The target, a fibrinogen C-terminal domain-containing protein from Ridgeia piscesae: MEGDGWYVFQRRQDGSVDFYRNWARYNEGFGDVAGEFWLGNDYLHDITSQQPYVLRIDMEDFKNEHRYAAYSNFAVASERDKYTLSIGAYSGTAGDSLTTFHSGRPFSTKDRDNDENSDSCAQLYKGAWWYGDCHRSNLNGAYLGGPHTTFADGIEWHSWHDYYYSLQKVTMKLRP

The starting design, a 63-residue minibinder: MKNLNEKLESLIESIEKIDDNSPELKEAKERLKKKLGSKDKFEVIMAIMKFVEFYDENKKKKQ

A model of the two together, with the target as the first chain:
Amino acid sequence: MEGDGWYVFQRRQDGSVDFYRNWARYNEGFGDVAGEFWLGNDYLHDITSQQPYVLRIDMEDFKNEHRYAAYSNFAVASERDKYTLSIGAYSGTAGDSLTTFHSGRPFSTKDRDNDENSDSCAQLYKGAWWYGDCHRSNLNGAYLGGPHTTFADGIEWHSWHDYYYSLQKVTMKLRP
Amino acid sequence: MKNLNEKLESLIESIEKIDDNSPELKEAKERLKKKLGSKDKFEVIMAIMKFVEFYDENKKKKQ
Repeated sequence: MEGDGWYVFQRRQDGSVDFYRNWARYNEGFGDVAGEFWLGNDYLHDITSQQPYVLRIDMEDFKNEHRYAAYSNFAVASERDKYTLSIGAYSGTAGDSLTTFHSGRPFSTKDRDNDENSDSCAQLYKGAWWYGDCHRSNLNGAYLGGPHTTFADGIEWHSWHDYYYSLQKVTMKLRP
Repeated sequence: MKNLNEKLESLIESIEKIDDNSPELKEAKERLKKKLGSKDKFEVIMAIMKFVEFYDENKKKKQ
């Protein structure tokens, strides 16, 4: 119809907001809706429990190349179920760095380790995500501004760039 | 209603701080404020998300 109708729940663009936050902040949301922000895991659960949603992730690197990933049946479980990620089929231009590794995994933050690593993936990779041991994507990672020397702690999407490249812009959005 | 829901207050404060005095944005902020009194948590969440969508679309028009 008119406009695209996507509801943005995460944005990265300039490093103005600290995304290395604790469980409570990721539950409640933080940041600046006109800039960088995370909506809140409770809100994501409330929204995605009402009906099926498509997840779309738009990404841009520092050469201004744009790519995207989209997933059917996006849902985030309740806090009691650790905001576990559920997603379906991949489509897009960025490759899949979410379904095969992250679907079905609980969310982790620097103070709440629900991952499959003996150490905290959130602390190792400076973010908050549905970590396993540890990640193939890290879109809530540190804003490192493109090429970087530390391993895998930037805003990473491995099917597009390696673990030493932090993206310029990201939006995560949902639509019924 | 500062102590009822810290999550909502943080996002609402970020909306209030937007430095854009256009009539369209002022009107959108007023529409959102009317919805913030709802007892339905889902309606409040969707109102916030619709405001963000409006803001993004309005920003594209200025480019």

The site on the target spans strands bearing Tyr7, Phe9 and Arg11, a loop around Val33, and a helix bearing Tyr43 and Ile47. The binder meets it mainly with its first and third helices. All structures and outcomes here are model predictions, and experiments might show something different. Each mutant is built from the best design so far, called the parent sequence.

Would I15E/M49Y/E53K tighten or loosen the predicted grip on the target? Loosen it. The mutant has no reliable pose, so any explanation is an inference. In the parent, Ile15 rests on target Val33 and Met49 lies against target Tyr7, Phe9, Leu39 and Ile47, greasy surroundings that may suit neither a charge nor a rigid ring.

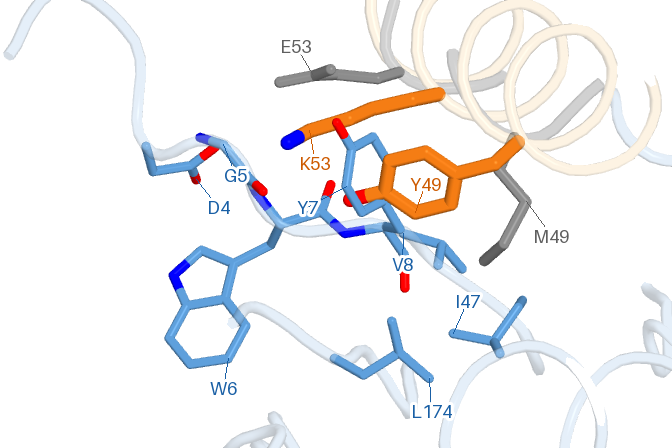
M49Y/E53K overlaid on the parent's pose near target Trp6, Tyr7 and Ile47, with old side chains gray, new ones orange and target residues blue. Only one of the repeated predictions is pictured each time, with dashes for its possible hydrogen bonds; only those that persist from model to model count as bonds in the text.

If N5E/L8F went into the binder, would the modelled complex be more or less stable? About equally stable. Binder position 5 makes no lasting contact either way. Phe8 leans on target Tyr43 as leucine does, though without the backbone hydrogen bond.

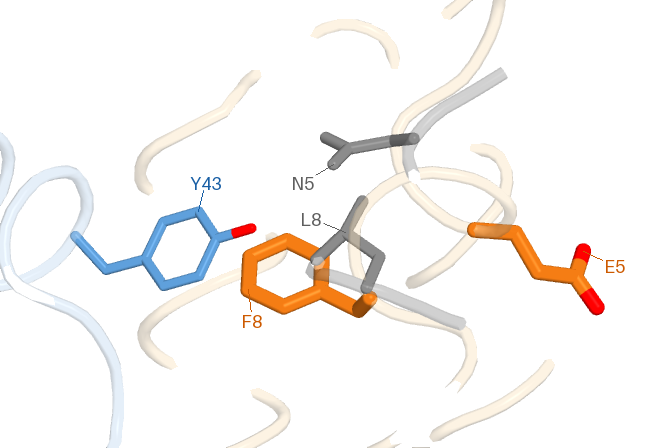
N5E/L8F beside target Tyr43.

True or false: E6L/I18K is predicted to outperform the parent sequence in binding. False, it should underperform. No trustworthy pose emerges. Binder Glu6 has no regular partner, while Ile18 touches target Ala34, so losing that nonpolar contact is one possible cause.

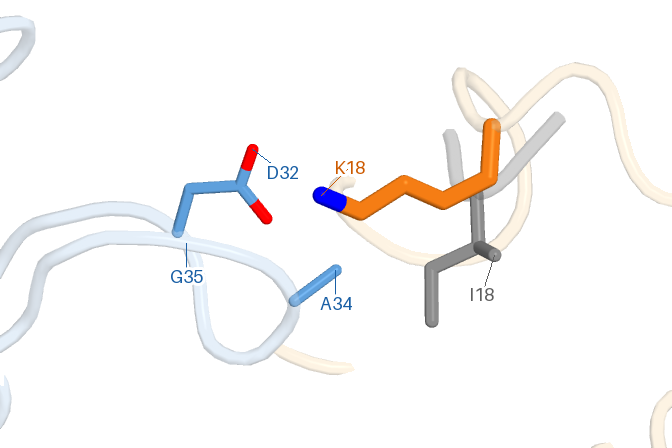
I18K overlaid on the parent's pose near target Asp32, Ala34 and Gly35.

Which is expected to bind more tightly, K7F/V52A/N58D or the parent sequence? The mutant, by a wide margin, and it becomes the parent. The pose shifts. Binder Lys7, which touched target Glu28 and Tyr43 and paired with Asp42, gives way to a ring lying on target Gly29, Phe30 and Leu39.

Where binder Val52 touched target Val33, the smaller Ala52 meets target Val8 and Phe37, and its backbone hydrogen-bonds to target Arg11. Binder Met49 gains a backbone-to-backbone bond with target Val8, while Asp58 stays clear of the interface. Burying a ring and letting the helix sit closer could both help, but their effects cannot be separated.

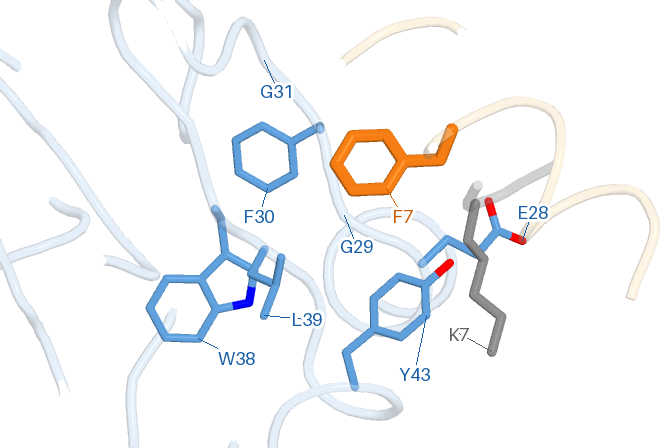
K7F among target Gly29, Phe30, Leu39 and Tyr43.

Does N3R/K50F tighten or loosen the computed grip? Neither, likely. Binder Arg3 gains a salt bridge with target Glu28 but approaches the like-charged target Arg25, which may cancel the benefit. Binder Phe50 keeps lysine's contact with target Tyr7 and adds Gly5, to no evident advantage.

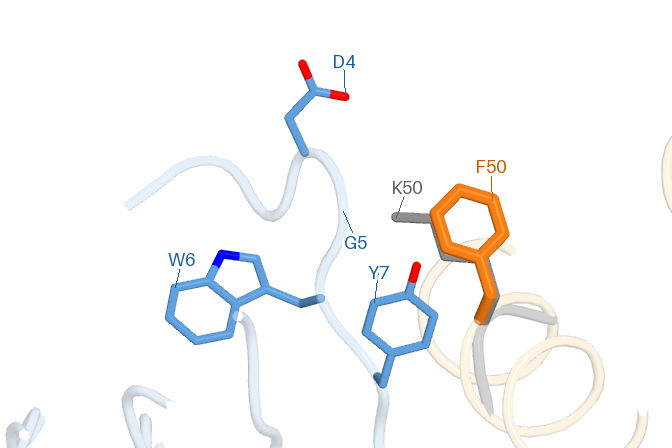
K50F near target Gly5 and Tyr7.

With L4R/A52D/E53R, is the predicted complex more or less stable? Much less stable, with no dependable pose. The changes disturb binder Leu4 on target Tyr43, Glu53 on target Trp6 and Val8, and the snug Ala52. Pushing a carboxylate against target Val8 and Phe37 is plausibly part of the cost.

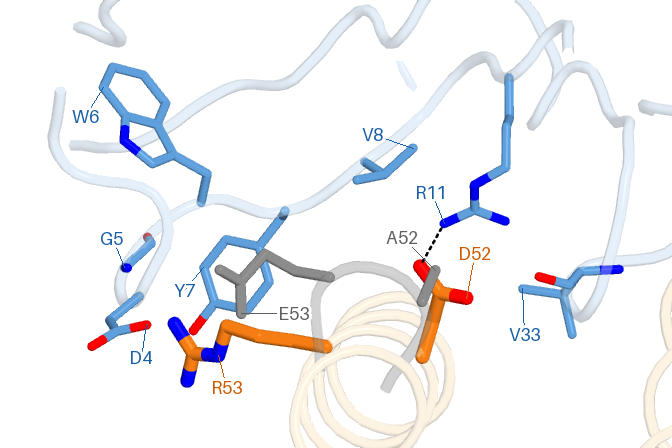
A52D/E53R near target Trp6, Val8 and Arg11.

True or false: L11F/F42Y/K50W would beat the parent sequence in predicted binding. False, the two would tie. Binder Phe11 spreads from target Val33 onto Phe30, Gly31, Phe37 and Leu39. Binder Tyr42 adds hydrogen bonds to target Gln51 and Tyr53, and Trp50 reaches target Met1. Yet binder Phe7 loses target Leu39, so the new ring at 11 may simply compete for the same surface.

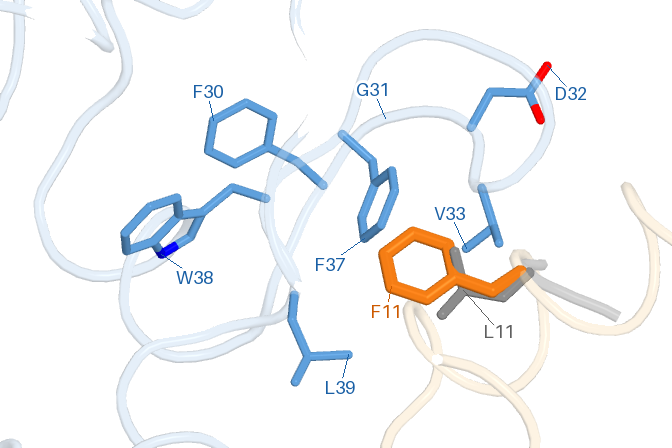
L11F against target Phe30, Val33, Phe37 and Leu39.

Compare F7R/I48M/K60M with the parent sequence: which should bind more tightly? The parent does in the model. Binder Arg7 hydrogen-bonds to the target backbone at Glu28, Trp38 and Leu39, but gives up the ring's packing on Phe30 and Leu39, probably a poor trade. Binder Met48 still touches target Val33 and Met60 has no steady partner, while Leu8 and Ile15 slip off the target.

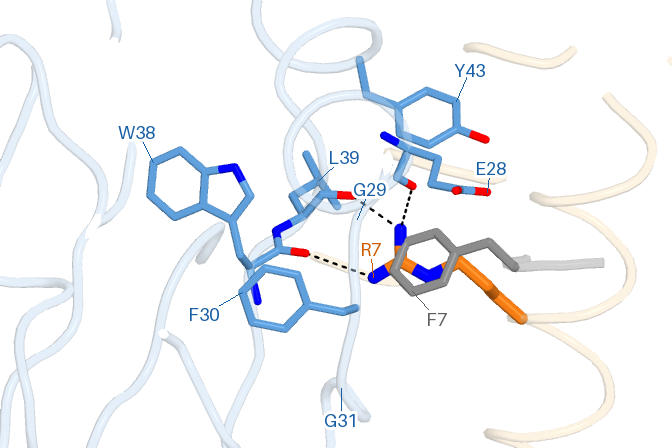
F7R near target Glu28, Gly29, Trp38 and Leu39.

Would A52E/K60Q tighten or loosen the modelled grip? Loosen it. Binder Glu52 keeps alanine's contacts and even forms a salt bridge with target Arg11, but it sits against the nonpolar target Val8, Val33 and Phe37. Stripping water from that charge may cost more than the bridge repays. Binder position 60 remains off the interface, and Ser14 loses its hydrogen bond to target Asp32.

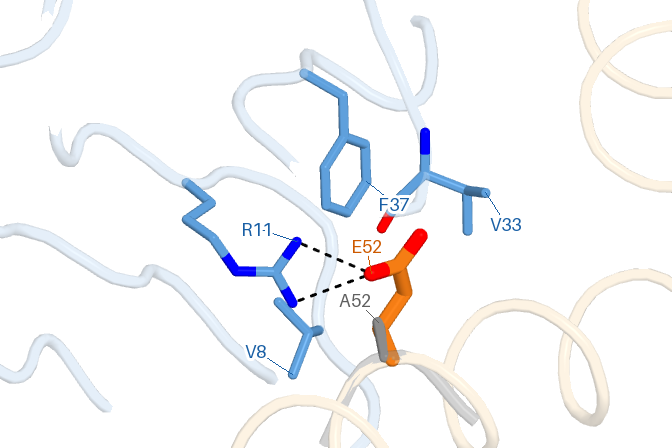
A52E among target Val8, Arg11, Val33 and Phe37.

If the binder took on L8V/M49E/D56L, would the computed complex gain or lose stability? It would lose a great deal, and no credible pose remains. In the parent, Met49 nestles among target Tyr7, Val8, Phe9, Leu39, Ile47 and Leu174, an unpromising home for a charge. The mutant also removes the binder's Asp56 salt bridge with target Arg11 and shortens the side chain facing target Tyr43, so the blame may be shared.

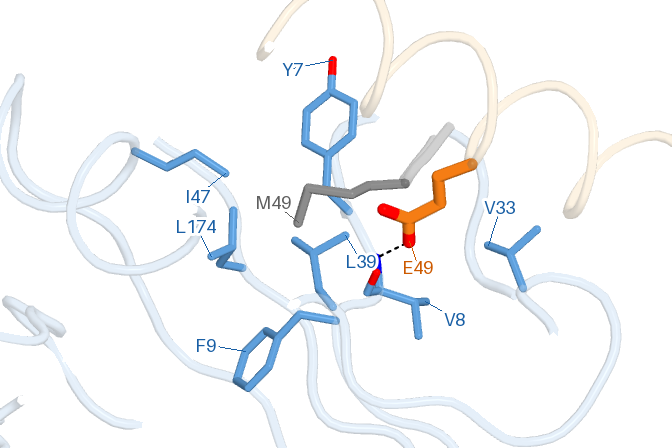
M49E near target Tyr7, Phe9, Leu39 and Ile47.

True or false: L25V/K50R/E53H is expected to outbind the parent sequence. True, it should, and all three changes carry forward. Binder Arg50 adds a hydrogen bond to target Tyr7 and a contact with Gly5. Binder His53 stays on target Trp6, leaves Val8 and hydrogen-bonds to Asp4, an acid that may prefer histidine to glutamate as a neighbor. Binder Val25, in the second helix, has no steady target contact.

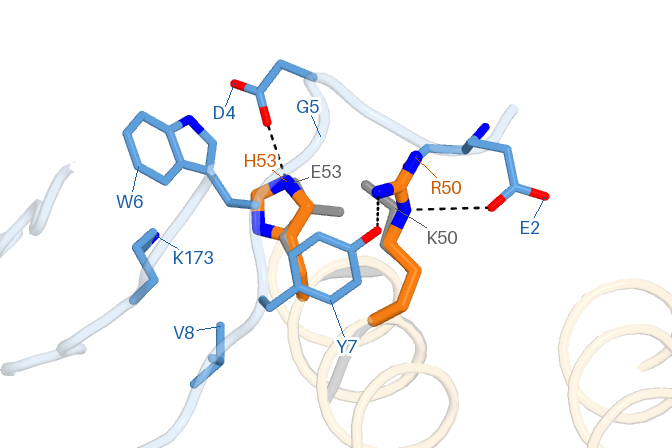
K50R/E53H near target Asp4, Gly5, Trp6 and Tyr7.

Between N3H/L4Q/H53Q and the parent sequence, which is the tighter predicted binder? Neither; they look equivalent. Binder His3 settles on target Glu28, and Gln4 preserves leucine's contacts with target Tyr43. Binder Gln53 stays on target Trp6 and bonds to Lys173 instead of Asp4, suggesting that another neutral polar residue can serve.

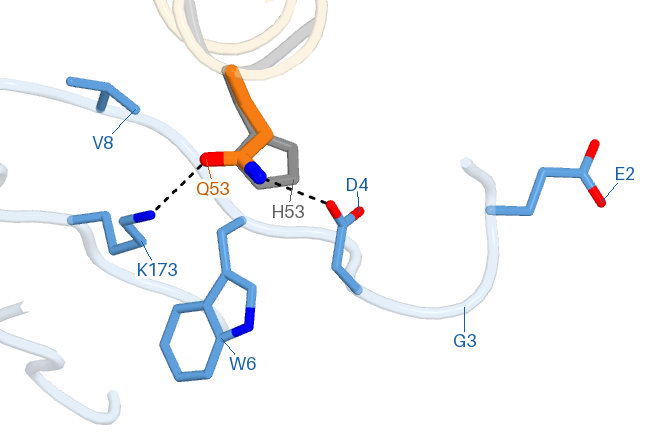
H53Q near target Asp4, Trp6, Val8 and Lys173.

Is F7Y/H53E predicted to tighten or loosen the grip? Loosen it. Binder Tyr7 keeps the ring's packing and adds hydrogen bonds to the target backbone at Phe30 and Trp38. Binder Glu53 trades the bond to target Asp4 for a salt bridge with target Lys173. The contacts alone don't explain the loss, though burying a hydroxyl or restoring an acid near target Asp4 might.

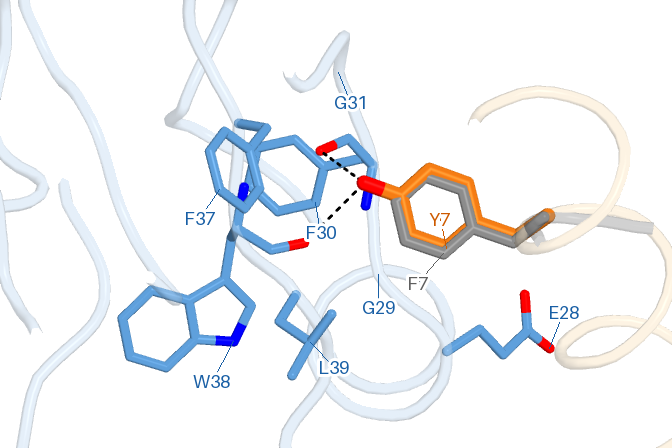
F7Y against target Gly29, Phe30, Trp38 and Leu39.

Would I15V/I45M/K61Q leave the modelled complex more or less stable? Less stable. The shorter binder Val15 only grazes target Val33, which may be the cost, since Met45 keeps isoleucine's contacts with target Leu39 and Tyr43, and position 61 stays unengaged. Binder Leu4 and Arg50 also lose their hydrogen bonds to the target.

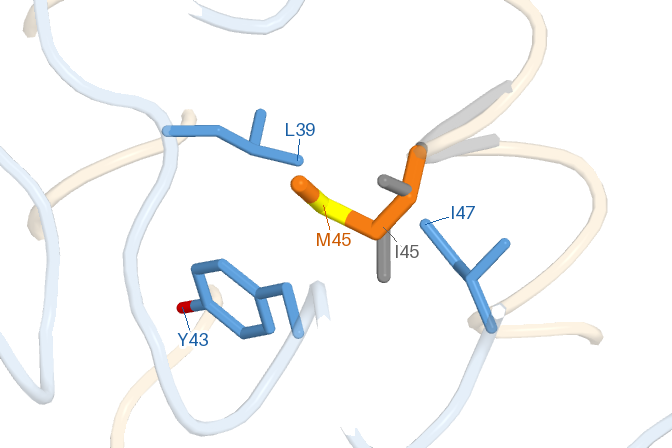
I45M beside target Leu39, Tyr43 and Ile47.

True or false: S14D/R50K would outdo the parent sequence in computed binding. False, they come out level. Binder Asp14 replaces a hydrogen bond to target Asp32 with a like-charge encounter, and Lys50 touches target Tyr7 without bonding to it. Neither hydrogen bond appears essential.

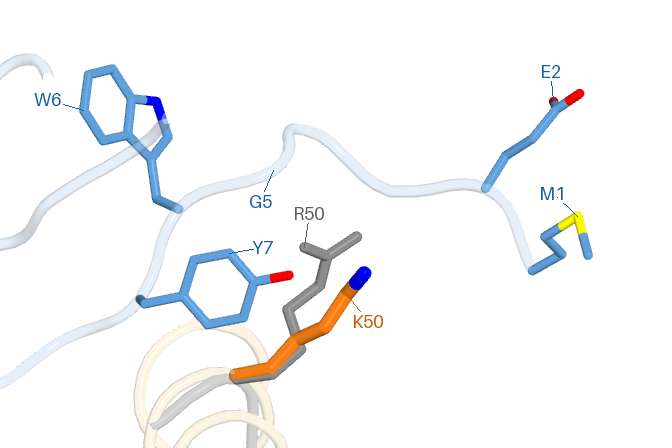
R50K near target Gly5 and Tyr7.

Which should hold the target more tightly, L11F/I15R/F54H or the parent sequence? The parent, by far, with no convincing pose predicted for the mutant. Binder Phe11 was tolerated earlier and Phe54 has no steady target contact. Suspicion therefore falls on Arg15, a charge where isoleucine covered target Val33, though it is not tested alone.

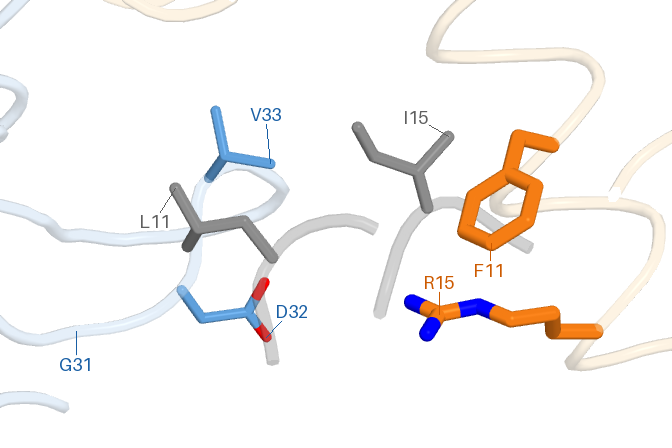
L11F/I15R overlaid on the parent's pose near target Gly31, Asp32 and Val33.

Would I15F/F42Y/D56W tighten or loosen the expected grip? Loosen it greatly. Binder Phe15 loses target Val33, and Tyr42 leaves target Ile47 and merely brushes Gln50. Binder Trp56 lies on target Arg11 and Thr171 but cannot replace the salt bridge. Since Tyr42 was tolerated before, positions 15 and 56 are the likelier causes.

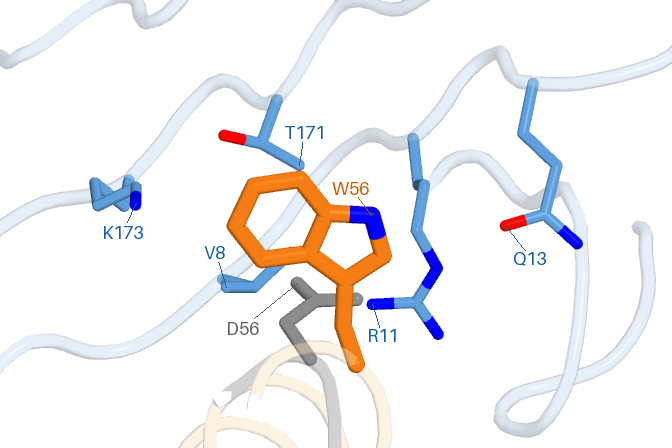
D56W beside target Arg11 and Thr171.

If N5P/F42L went in, would the predicted complex be more or less stable? More stable, and both changes are kept. Binder Leu42 moves from phenylalanine's place on target Ile47 to Asp46 and Gln50. Binder Pro5 only skims target Tyr43, and Leu4 lets go of it. The contacts offer no clear reason, though proline might steady the start of the first helix.

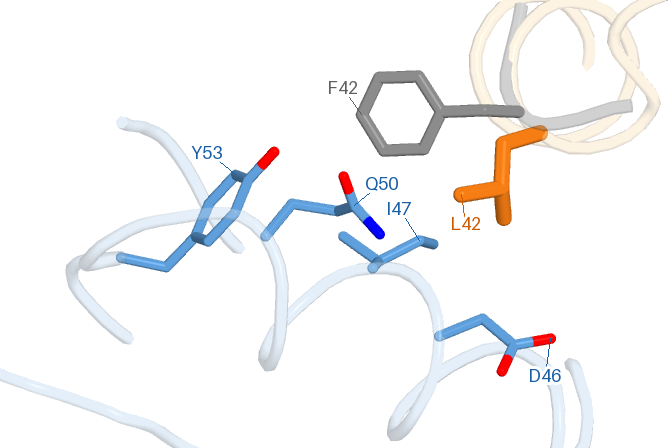
F42L near target Asp46, Ile47 and Gln50.

This last mutant is the best overall, carrying N5P/K7F/L25V/F42L/K50R/V52A/E53H/N58D. It has a confidently modelled interface and is predicted to bind far better than the starting design.

Its sequence: MKNLPEFLESLIESIEKIDDNSPEVKEAKERLKKKLGSKDKLEVIMAIMRFAHFYDEDKKKKQ

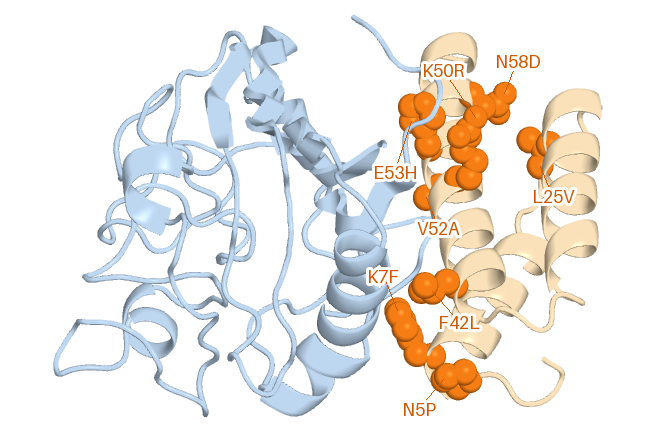
The final complex, with the target pale blue, the binder pale orange and side chains that differ from the start as orange spheres.

The predictions favor a binder with a nonpolar core: phenylalanine at 7 over target Gly29, Phe30 and Leu39, isoleucine at 15 on target Val33, and a flexible methionine at 49 among target Tyr7, Val8, Phe9 and Ile47. Binder Leu8, Leu11, Ile18, Ile45, Met46 and Ile48 extend that surface. A small residue at 52 appears to let the backbone reach target Arg11, which also pairs with binder Asp56.

At the rim, the predictions favor histidine or glutamine at 53 beside target Trp6, accept leucine at 42, and tolerate varied side chains at 3 and 50. They disfavor mutants that put charge at 7, 15, 49 or 52, resize Ile15, or remove Asp56, although each of those changes comes bundled with others. Extra hydrogen bonds and salt bridges do not seem to make up for disturbing the nonpolar core.